# Designing a minibinder against RlpA

A surface made largely of loops, where aromatic rings lie beside charged side chains and backbone groups, poses a chemical problem: a binder must cover the greasy parts without stranding polar atoms away from water. The target here is the endolytic peptidoglycan transglycosylase RlpA, and the binder is an 80-residue helical miniprotein. However plausible they look, all the structures and binding effects below are predictions, not measurements.

Target sequence: MGAHKRLIRTSCLAAILIACTATTAVANELETQRGVASFYSDRFQGATTASGERFDQQALTAAHPSLPFGTKVLVTRPDTGQKVEVLINDRGPFVQGRVIDLSKRAATKLGMIRRGTAPVLLTLID

Starting binder: EEEKEKKIKELREELKKAYEREKKNEDELFEKNPDNREKVRNEAVNHPYYQEFKKIAGKYAEVLGGHPSITTASIAKELQ

Backbone model:
Amino acid sequence: MGAHKRLIRTSCLAAILIACTATTAVANELETQRGVASFYSDRFQGATTASGERFDQQALTAAHPSLPFGTKVLVTRPDTGQKVEVLINDRGPFVQGRVIDLSKRAATKLGMIRRGTAPVLLTLID
Amino acid sequence: EEEKEKKIKELREELKKAYEREKKNEDELFEKNPDNREKVRNEAVNHPYYQEFKKIAGKYAEVLGGHPSITTASIAKELQ
């Protein structure tokens, strides 16, 4: 407030720096969790999830230990840049170091079928 | 090898009991608050029955080795 008249010149320089800082801060606020992702075996097709839905390898869904069902999550592979949006409809995985288990379709979009697991960043979308 | 198979069998039995107890508890919580699924879910995941279920599921995953998918759906399917 107090630097408003000097702020015209200083605000131009500070606004530029603040914009860069704000962009970095927004990116950090969107990042919520890091860990390892895996995906469901085909033998679990049709199993009842914790949400009461039937599990479907062809749907873009996932399990998370604590996120509310219906939460949309952007799953990013930081090593390749691949991304996929999934809807949380199950609880788990219950394996230390794992943060999400994906449907096969979601894992295919991340290019992780052959390797089985991948490092991921989870970002809440809504 | 035979010791590993025995451990898997023991943990599967414990897992079945913990799963059924947690599921029953969550069903009862829904009965008390049928209009507020978020509240019921929060109570369930913080309840000791869910914490015990998670612990047993984690031990089961360790004994299985590799990269097993151990979620509620996978456990429900295996325990049918």

Each step places mutations in the incumbent, the best binder so far, and is judged against it. Residues belong to the binder unless assigned to the target.

## Helices 3 and 4

Q: Is the Tyr50Phe + Thr71Ser + Ser74Thr variant worth pursuing for binding?

A: No, it is predicted to bind worse, and the starting design stays. In that design, Tyr50 hydrogen-bonds to the backbone of target Pro65, Thr71 bonds to target Asp90 while nestling against target Tyr40 and Ala63, and Ser74 touches target Phe44. The variant has no reliable modelled placement. Losing the tyrosine hydroxyl or the threonine methyl could matter, as could the added bulk at 74.

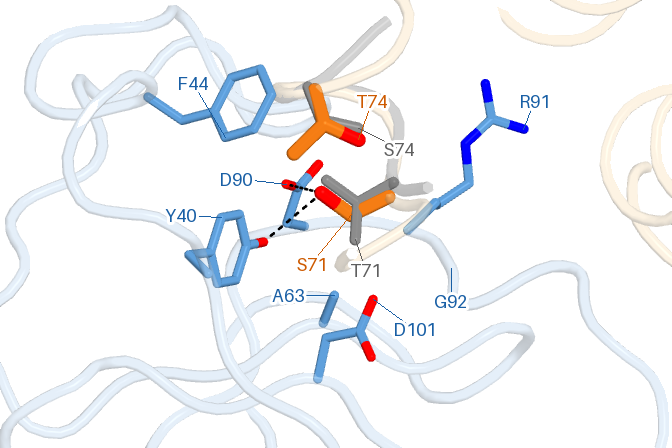
Thr71Ser and Ser74Thr near target Tyr40, Phe44 and Asp90, with old side chains gray, new ones orange and target residues blue. Throughout, dashed lines are the polar contacts of just the one model drawn; a bond that most other predictions lack is treated as absent in the text.

Q: Classify the effect of Gly58Tyr + Thr72Val on interface affinity: enhancing, neutral, or detrimental?

A: Strongly enhancing, by prediction, and this becomes the incumbent. Gly58 only grazes target Phe94, whereas Tyr58 lies against target Phe94 and Val95, and Ala61 now meets that valine too. Val72 keeps the backbone bond to target Arg91 and the contact with target Ala50, adding packing against target Arg91 and Phe94. Better nonpolar coverage plausibly outweighs the loss of the Glu22 and Glu26 salt bridges to target Arg91 and of a His67 backbone bond to target Arg98.

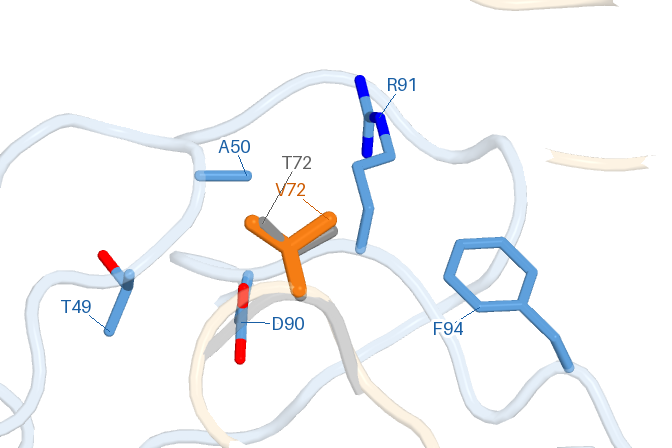
Thr72Val beside target Ala50, Arg91 and Phe94.

Q: Would Glu26Val + Ala57Leu + Tyr58Gly be a gain or a loss for binding to the target?

A: A large predicted loss, with no dependable binding arrangement. Glycine removes the ring covering target Phe94 and Val95. Ala57 already touches that phenylalanine, so leucine may crowd it, while Glu26 has little contact to lose.

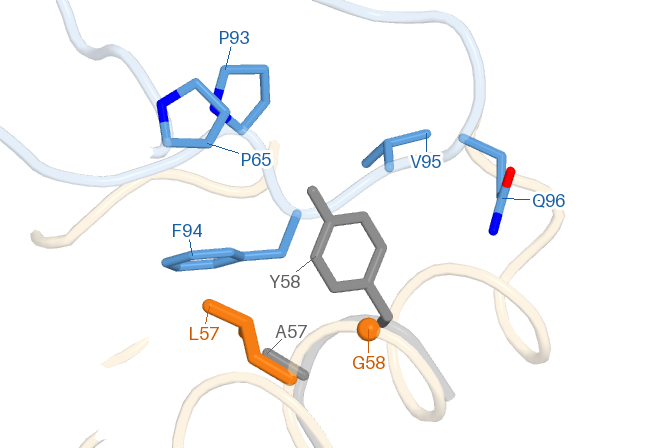
Tyr58Gly and Ala57Leu, overlaid on the incumbent's pose, near target Phe94 and Val95.

Q: Suppose Tyr58Gly + Ala76Ile were present. Would this binder become a poorer binder of the target?

A: Yes, a poorer one in the model. Position 58 again just brushes target Phe94, and Ala61 loses target Val95. Ile76, like the alanine, scarcely reaches target Thr48, so the missing tyrosine is the likelier cause.

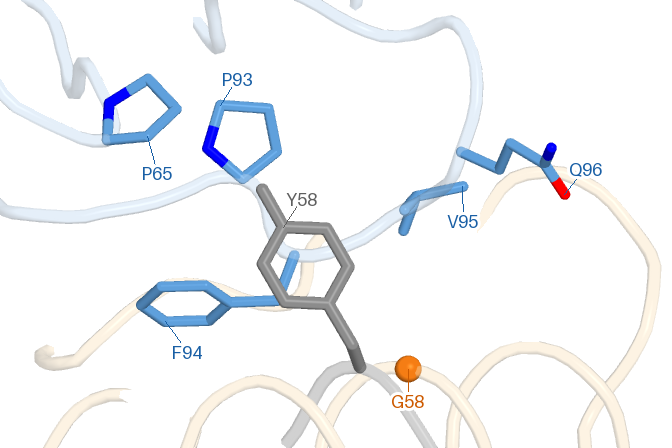
Tyr58Gly next to target Phe94 and Val95.

## The loop between helices 3 and 4, and its flanks

Q: Does Phe53Pro + Ile70Glu + Ala73Met merit pursuing for binding?

A: No, it is expected to bind far worse, and its position on the target is uncertain. In the incumbent, Phe53 and Ile70 both rest on target Phe94, and Ala73 touches target Thr49. Proline may disrupt helix 3, and glutamate brings charge to a greasy patch. The effect of methionine cannot be separated from theirs.

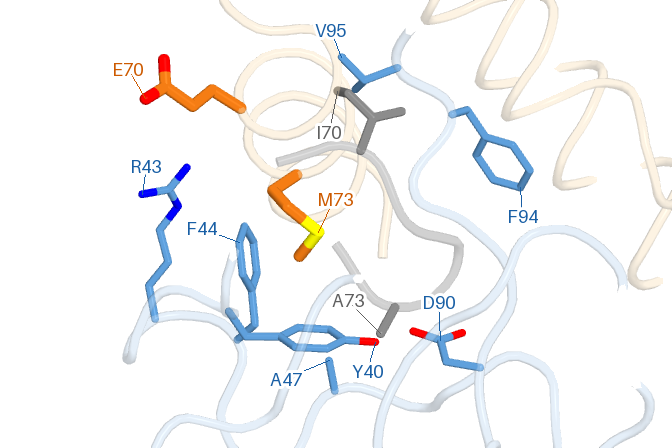
Ala73Met and Ile70Glu, superimposed on the incumbent's pose, with target Phe44, Asp90, Phe94 and Val95.

Q: Is the effect of Tyr58Val + Ser69Asp on affinity enhancing, neutral, or detrimental?

A: Severely detrimental, as computed, with no trustworthy pose. Valine lacks the reach of the tyrosine that covers target Phe94 and Val95. Ser69 sits near target Asp101, so an aspartate there may be repelled.

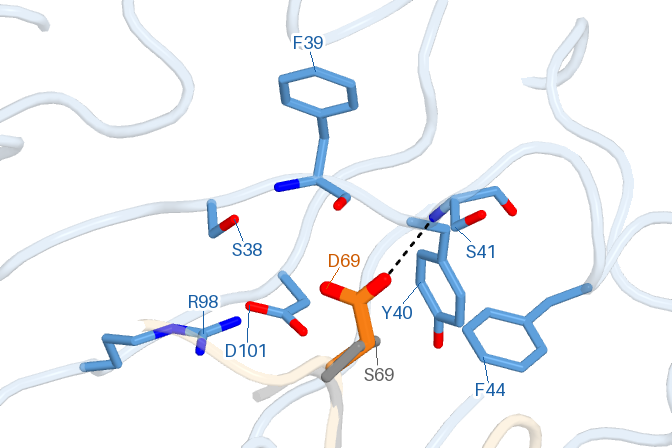
Ser69Asp among target Tyr40, Arg98 and Asp101.

Q: Would Tyr58Gly + Pro68Glu + Ser69Gln be a gain or a loss for binding?

A: A predicted loss. Glu68 preserves the backbone bond to target Arg98, and Gln69 extends beyond the serine to bond with the backbone of target Phe39 and lean on target Tyr40. The salt bridges to target Arg91 return as well. These additions apparently fail to make up for uncovering target Phe94 and Val95 at position 58.

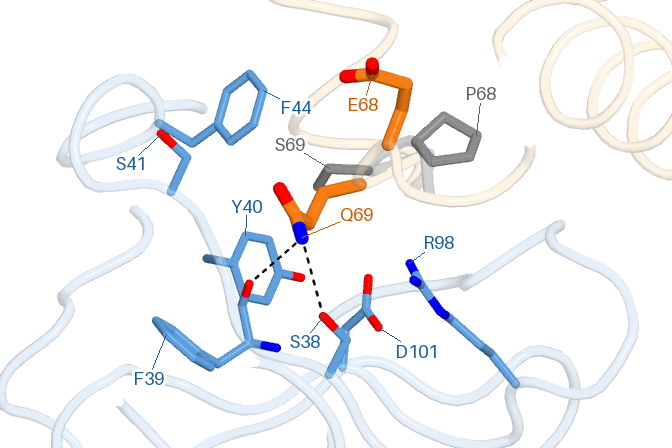
Ser69Gln and Pro68Glu near target Phe39, Tyr40 and Arg98.

Q: Suppose Tyr50Ala + Ile70Leu were present. Would the binder hold the target less well?

A: Yes, less well according to the prediction. Ala50 makes no lasting contact, giving up the tyrosine's bond to target Pro65 and its packing on target Arg91. Leu70 keeps the backbone bond to target Phe94 and still touches target Val95, but no longer packs against the phenylalanine. Removing the tyrosine looks like the larger sacrifice.

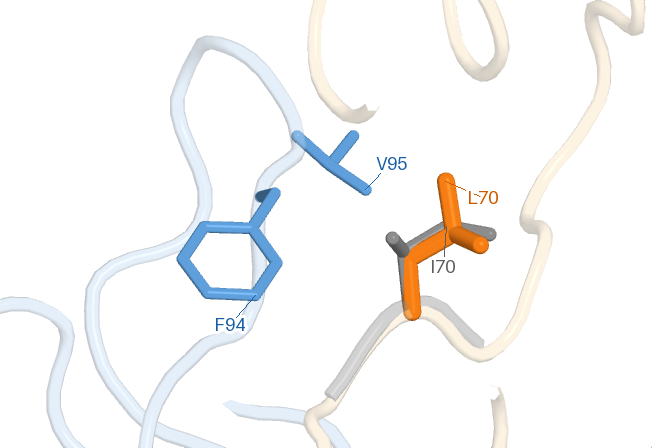
Ile70Leu beside target Phe94 and Val95.

Q: Is Arg41Asp + Ala61Leu + Lys77Asp worth pursuing for binding?

A: No, modelled binding is far worse, and no convincing complex emerges. In the incumbent, Arg41 lies on target Phe69, and Lys77 on target Phe44 and Ala47. Long basic side chains can offer aromatic rings both hydrocarbon and positive charge, which aspartate cannot. Leucine may also overfill the space between Ala61 and target Val95.

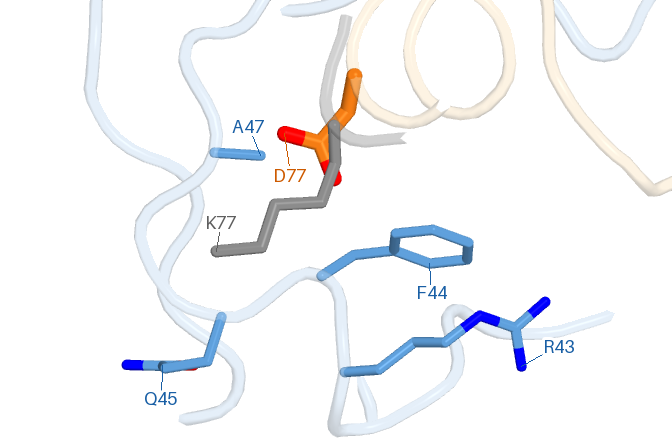
Lys77Asp, placed on the incumbent's pose, near target Arg43, Phe44 and Ala47.

## Around the start of helix 4

Q: Classify the effect of Pro68Gly + Ala73Leu on interface affinity: enhancing, neutral, or detrimental?

A: Enhancing in the model, so both mutations are carried forward. Where Ala73 packs only against target Thr49, Leu73 fills a pocket also lined by target Tyr40, Phe44, Ala47, Thr48 and Phe55, keeping its backbone bond to target Asp90. Gly68 retains the backbone bond to target Arg98. Glu22 and Glu26 regain their salt bridges, while Lys77 loses target Ala47. Pocket filling is the most evident explanation, though leucine is not tested alone.

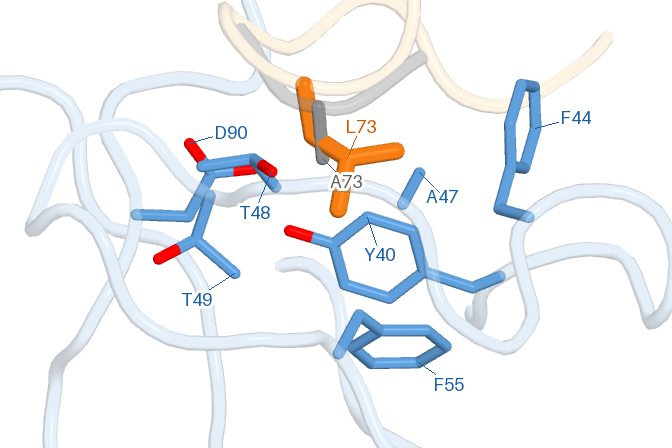
Ala73Leu surrounded by target Tyr40, Phe44, Ala47, Thr49 and Phe55.

Q: Would Glu22Tyr + Ser69Gln + Ile70Met be a gain or a loss for binding to the target?

A: A predicted gain, giving a new incumbent. Gln69 keeps the serine's bond to target Asp101, adds bonds to target Arg98 and the backbone of target Phe39 and Ser41, and packs against target Tyr40 and Phe44. Tyr22 replaces a salt bridge to target Arg91 with a hydrogen bond. Met70 keeps its backbone bond to target Phe94, but packs only on target Val95. Glutamine's long, neutral side chain seems suited to this polar edge; its earlier appearance coincides with the removal of Tyr58.

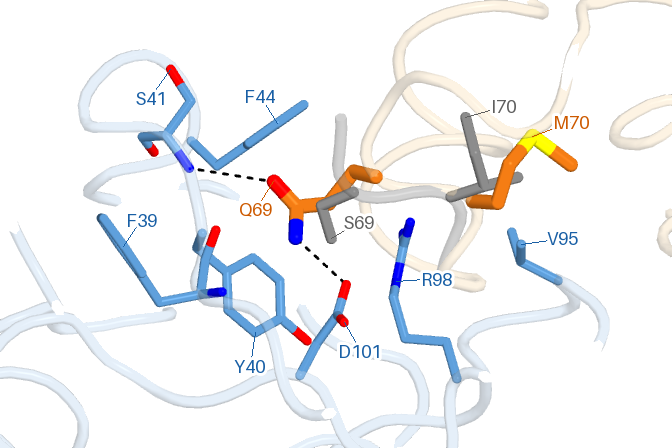
Ser69Gln and Ile70Met with target Phe39, Tyr40, Ser41, Val95 and Asp101.

Q: Suppose Glu13Pro + Asn25His + Val45Ile were present. Would this become a poorer binder?

A: Yes, it is computed to be poorer. Ile45 still touches target Arg91 but loses the valine's contact with target Ser66. Positions 13 and 25 stay clear of the target, so contacts explain little, although proline may destabilize helix 1.

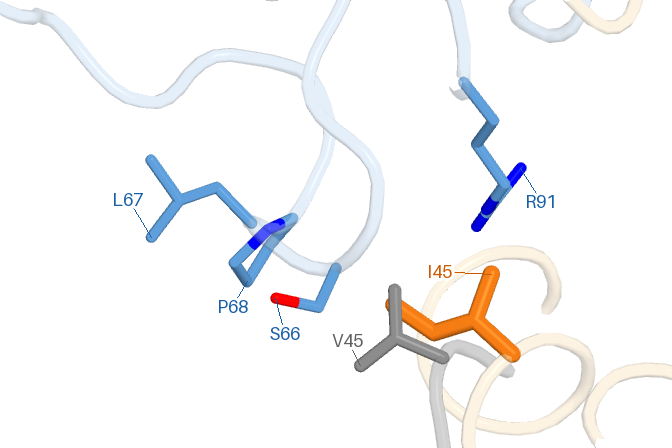
Val45Ile near target Ser66 and Arg91.

Q: Is the Tyr22Leu + Thr71Tyr + Lys77Val variant worth pursuing for binding?

A: No, it is predicted to bind far worse and cannot be placed with confidence. Thr71 fits among target Tyr40, Ala63 and Asp101 while bonding to target Asp90, a space probably too tight for tyrosine. Leucine cannot make Tyr22's hydrogen bond to target Arg91, and valine may fall short of target Phe44.

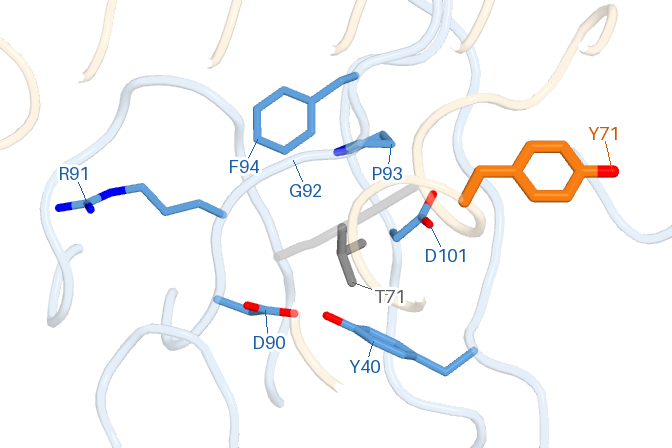
Thr71Tyr, overlaid on the incumbent's pose, among target Tyr40, Asp90 and Asp101.

## The faces against target Phe44 and Phe94

Q: How does Ala44His + Tyr58Trp + Lys77Arg affect affinity: is it enhancing, neutral, or detrimental?

A: Strongly detrimental, by prediction. Trp58 keeps only target Gln96, abandoning target Phe94 and Val95, and Tyr50 also loses that phenylalanine. His44 forgoes the alanine's faint contact with target Arg91. Arg77 stays on target Phe44 and adds a bond to the backbone of target Arg43, evidently too little to compensate. Shape seems to matter at 58, beyond being aromatic.

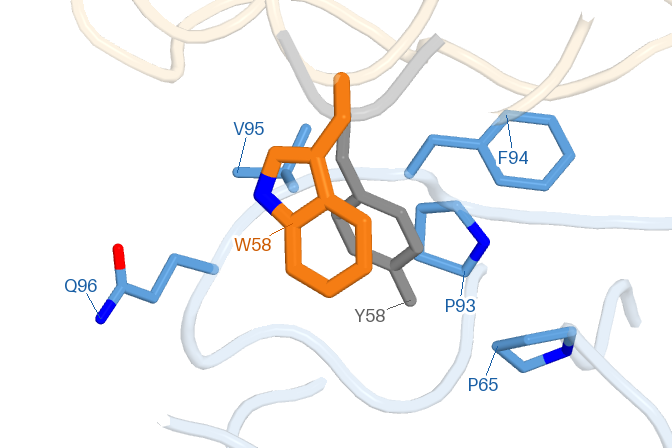
Tyr58Trp beside target Phe94, Val95 and Gln96.

Q: Would Val72Ala + Leu73Asn + Ser74Gly be a gain or a loss for binding?

A: A large loss in the model. Ala72 holds on to target Arg91 but loses target Ala50 and Phe94. Polar Asn73 merely skims the leucine's pocket, and Gly74 hardly meets target Phe44. Thr71 loses its bond to target Asp90, and Gln69 its bond to target Phe39, suggesting that helix 4 packing supports the loop. A new contact between Glu38 and target Phe69 does not rescue it.

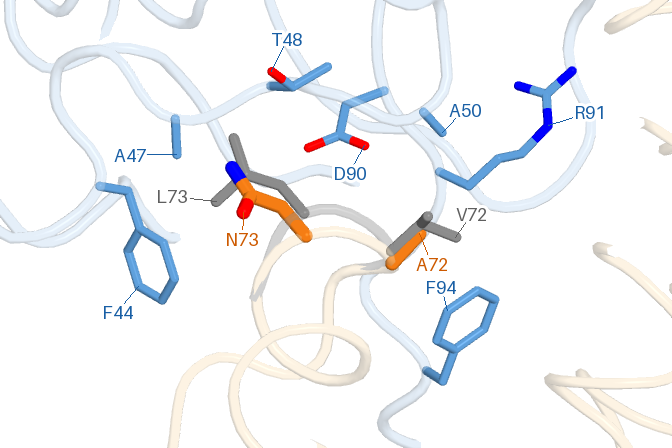
Leu73Asn and Val72Ala near target Phe44, Ala50, Asp90 and Phe94.

Q: Suppose Phe53Lys + Lys77Phe were present. Would this binder become a poorer binder of the target?

A: Yes, a much poorer one is expected, with no credible pose. The swap puts a charge where Phe53 meets target Phe94, and a rigid ring where flexible Lys77 lies along target Phe44. Either could be responsible.

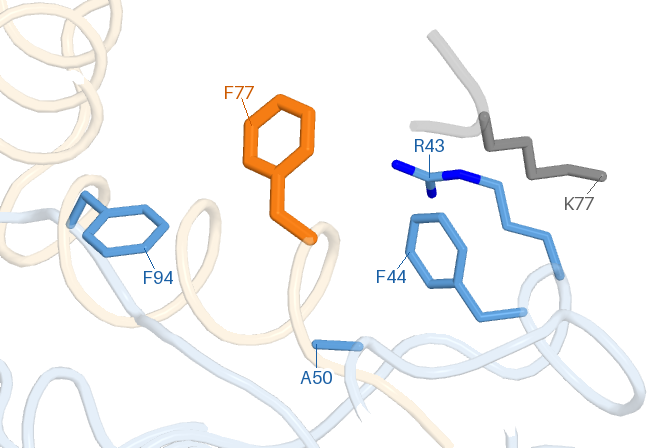
Lys77Phe, superimposed on the incumbent's pose, near target Arg43 and Phe44.

Q: Is the Phe30Ile + Asn36Glu + Lys54Ala variant worth pursuing for binding?

A: Yes, it is predicted to bind better and becomes the incumbent. Ala54 touches target Phe94 just as the lysine does, positions 30 and 36 make no persistent target contact, and Gln69 loses its bond to target Asp101. The contacts do not explain this gain.

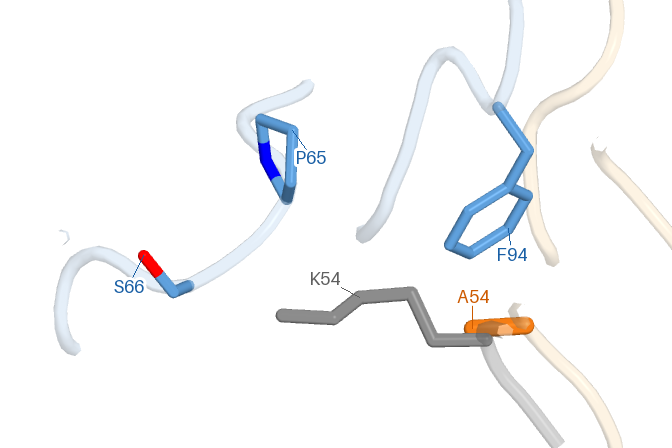
Lys54Ala near target Pro65, Ser66 and Phe94.

## The whole interface

The best design carries Glu22Tyr + Phe30Ile + Asn36Glu + Lys54Ala + Gly58Tyr + Pro68Gly + Ser69Gln + Ile70Met + Thr72Val + Ala73Leu. It is predicted to bind far better than the start, with a confidently modelled interface.

Final binder: EEEKEKKIKELREELKKAYERYKKNEDELIEKNPDEREKVRNEAVNHPYYQEFAKIAYKYAEVLGGHGQMTVLSIAKELQ

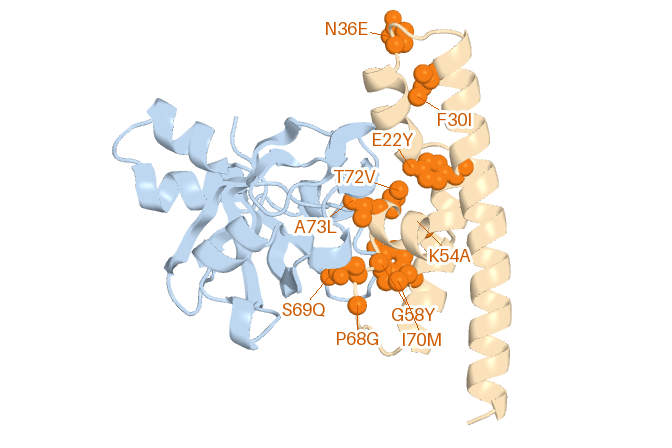
The final complex, with the target pale blue, the binder pale orange and side chains that differ from the start as orange spheres.

The predictions favor nonpolar coverage of target Phe94 and Val95, supplied by Tyr50, Phe53, Tyr58, Met70, Val72 and Ile75, with small alanines at 54, 57 and 61. They also favor leucine at 73, in the pocket formed by target Tyr40, Phe44 and Phe55, and long basic side chains at 41 and 77, against target Phe69 and Phe44.

Hydrogen bonds appear to hold this packing in register: Tyr50 to the backbone of target Pro65, Gln69 to that of target Phe39, compact Thr71 to target Asp90, and the binder backbone at 68, 70, 72 and 73 to target Arg98, Phe94, Arg91 and Asp90, respectively. Salt bridges to target Arg91 seem dispensable.

Because mutations always arrive in groups, individual verdicts remain inferences. With that caveat, the predictions disfavor replacing Tyr50, Tyr58 or Thr71, placing charge at 53 or 70, introducing aspartate at 41, 69 or 77, trimming the hydrophobic side chains at 72 and 73, and putting proline inside a helix.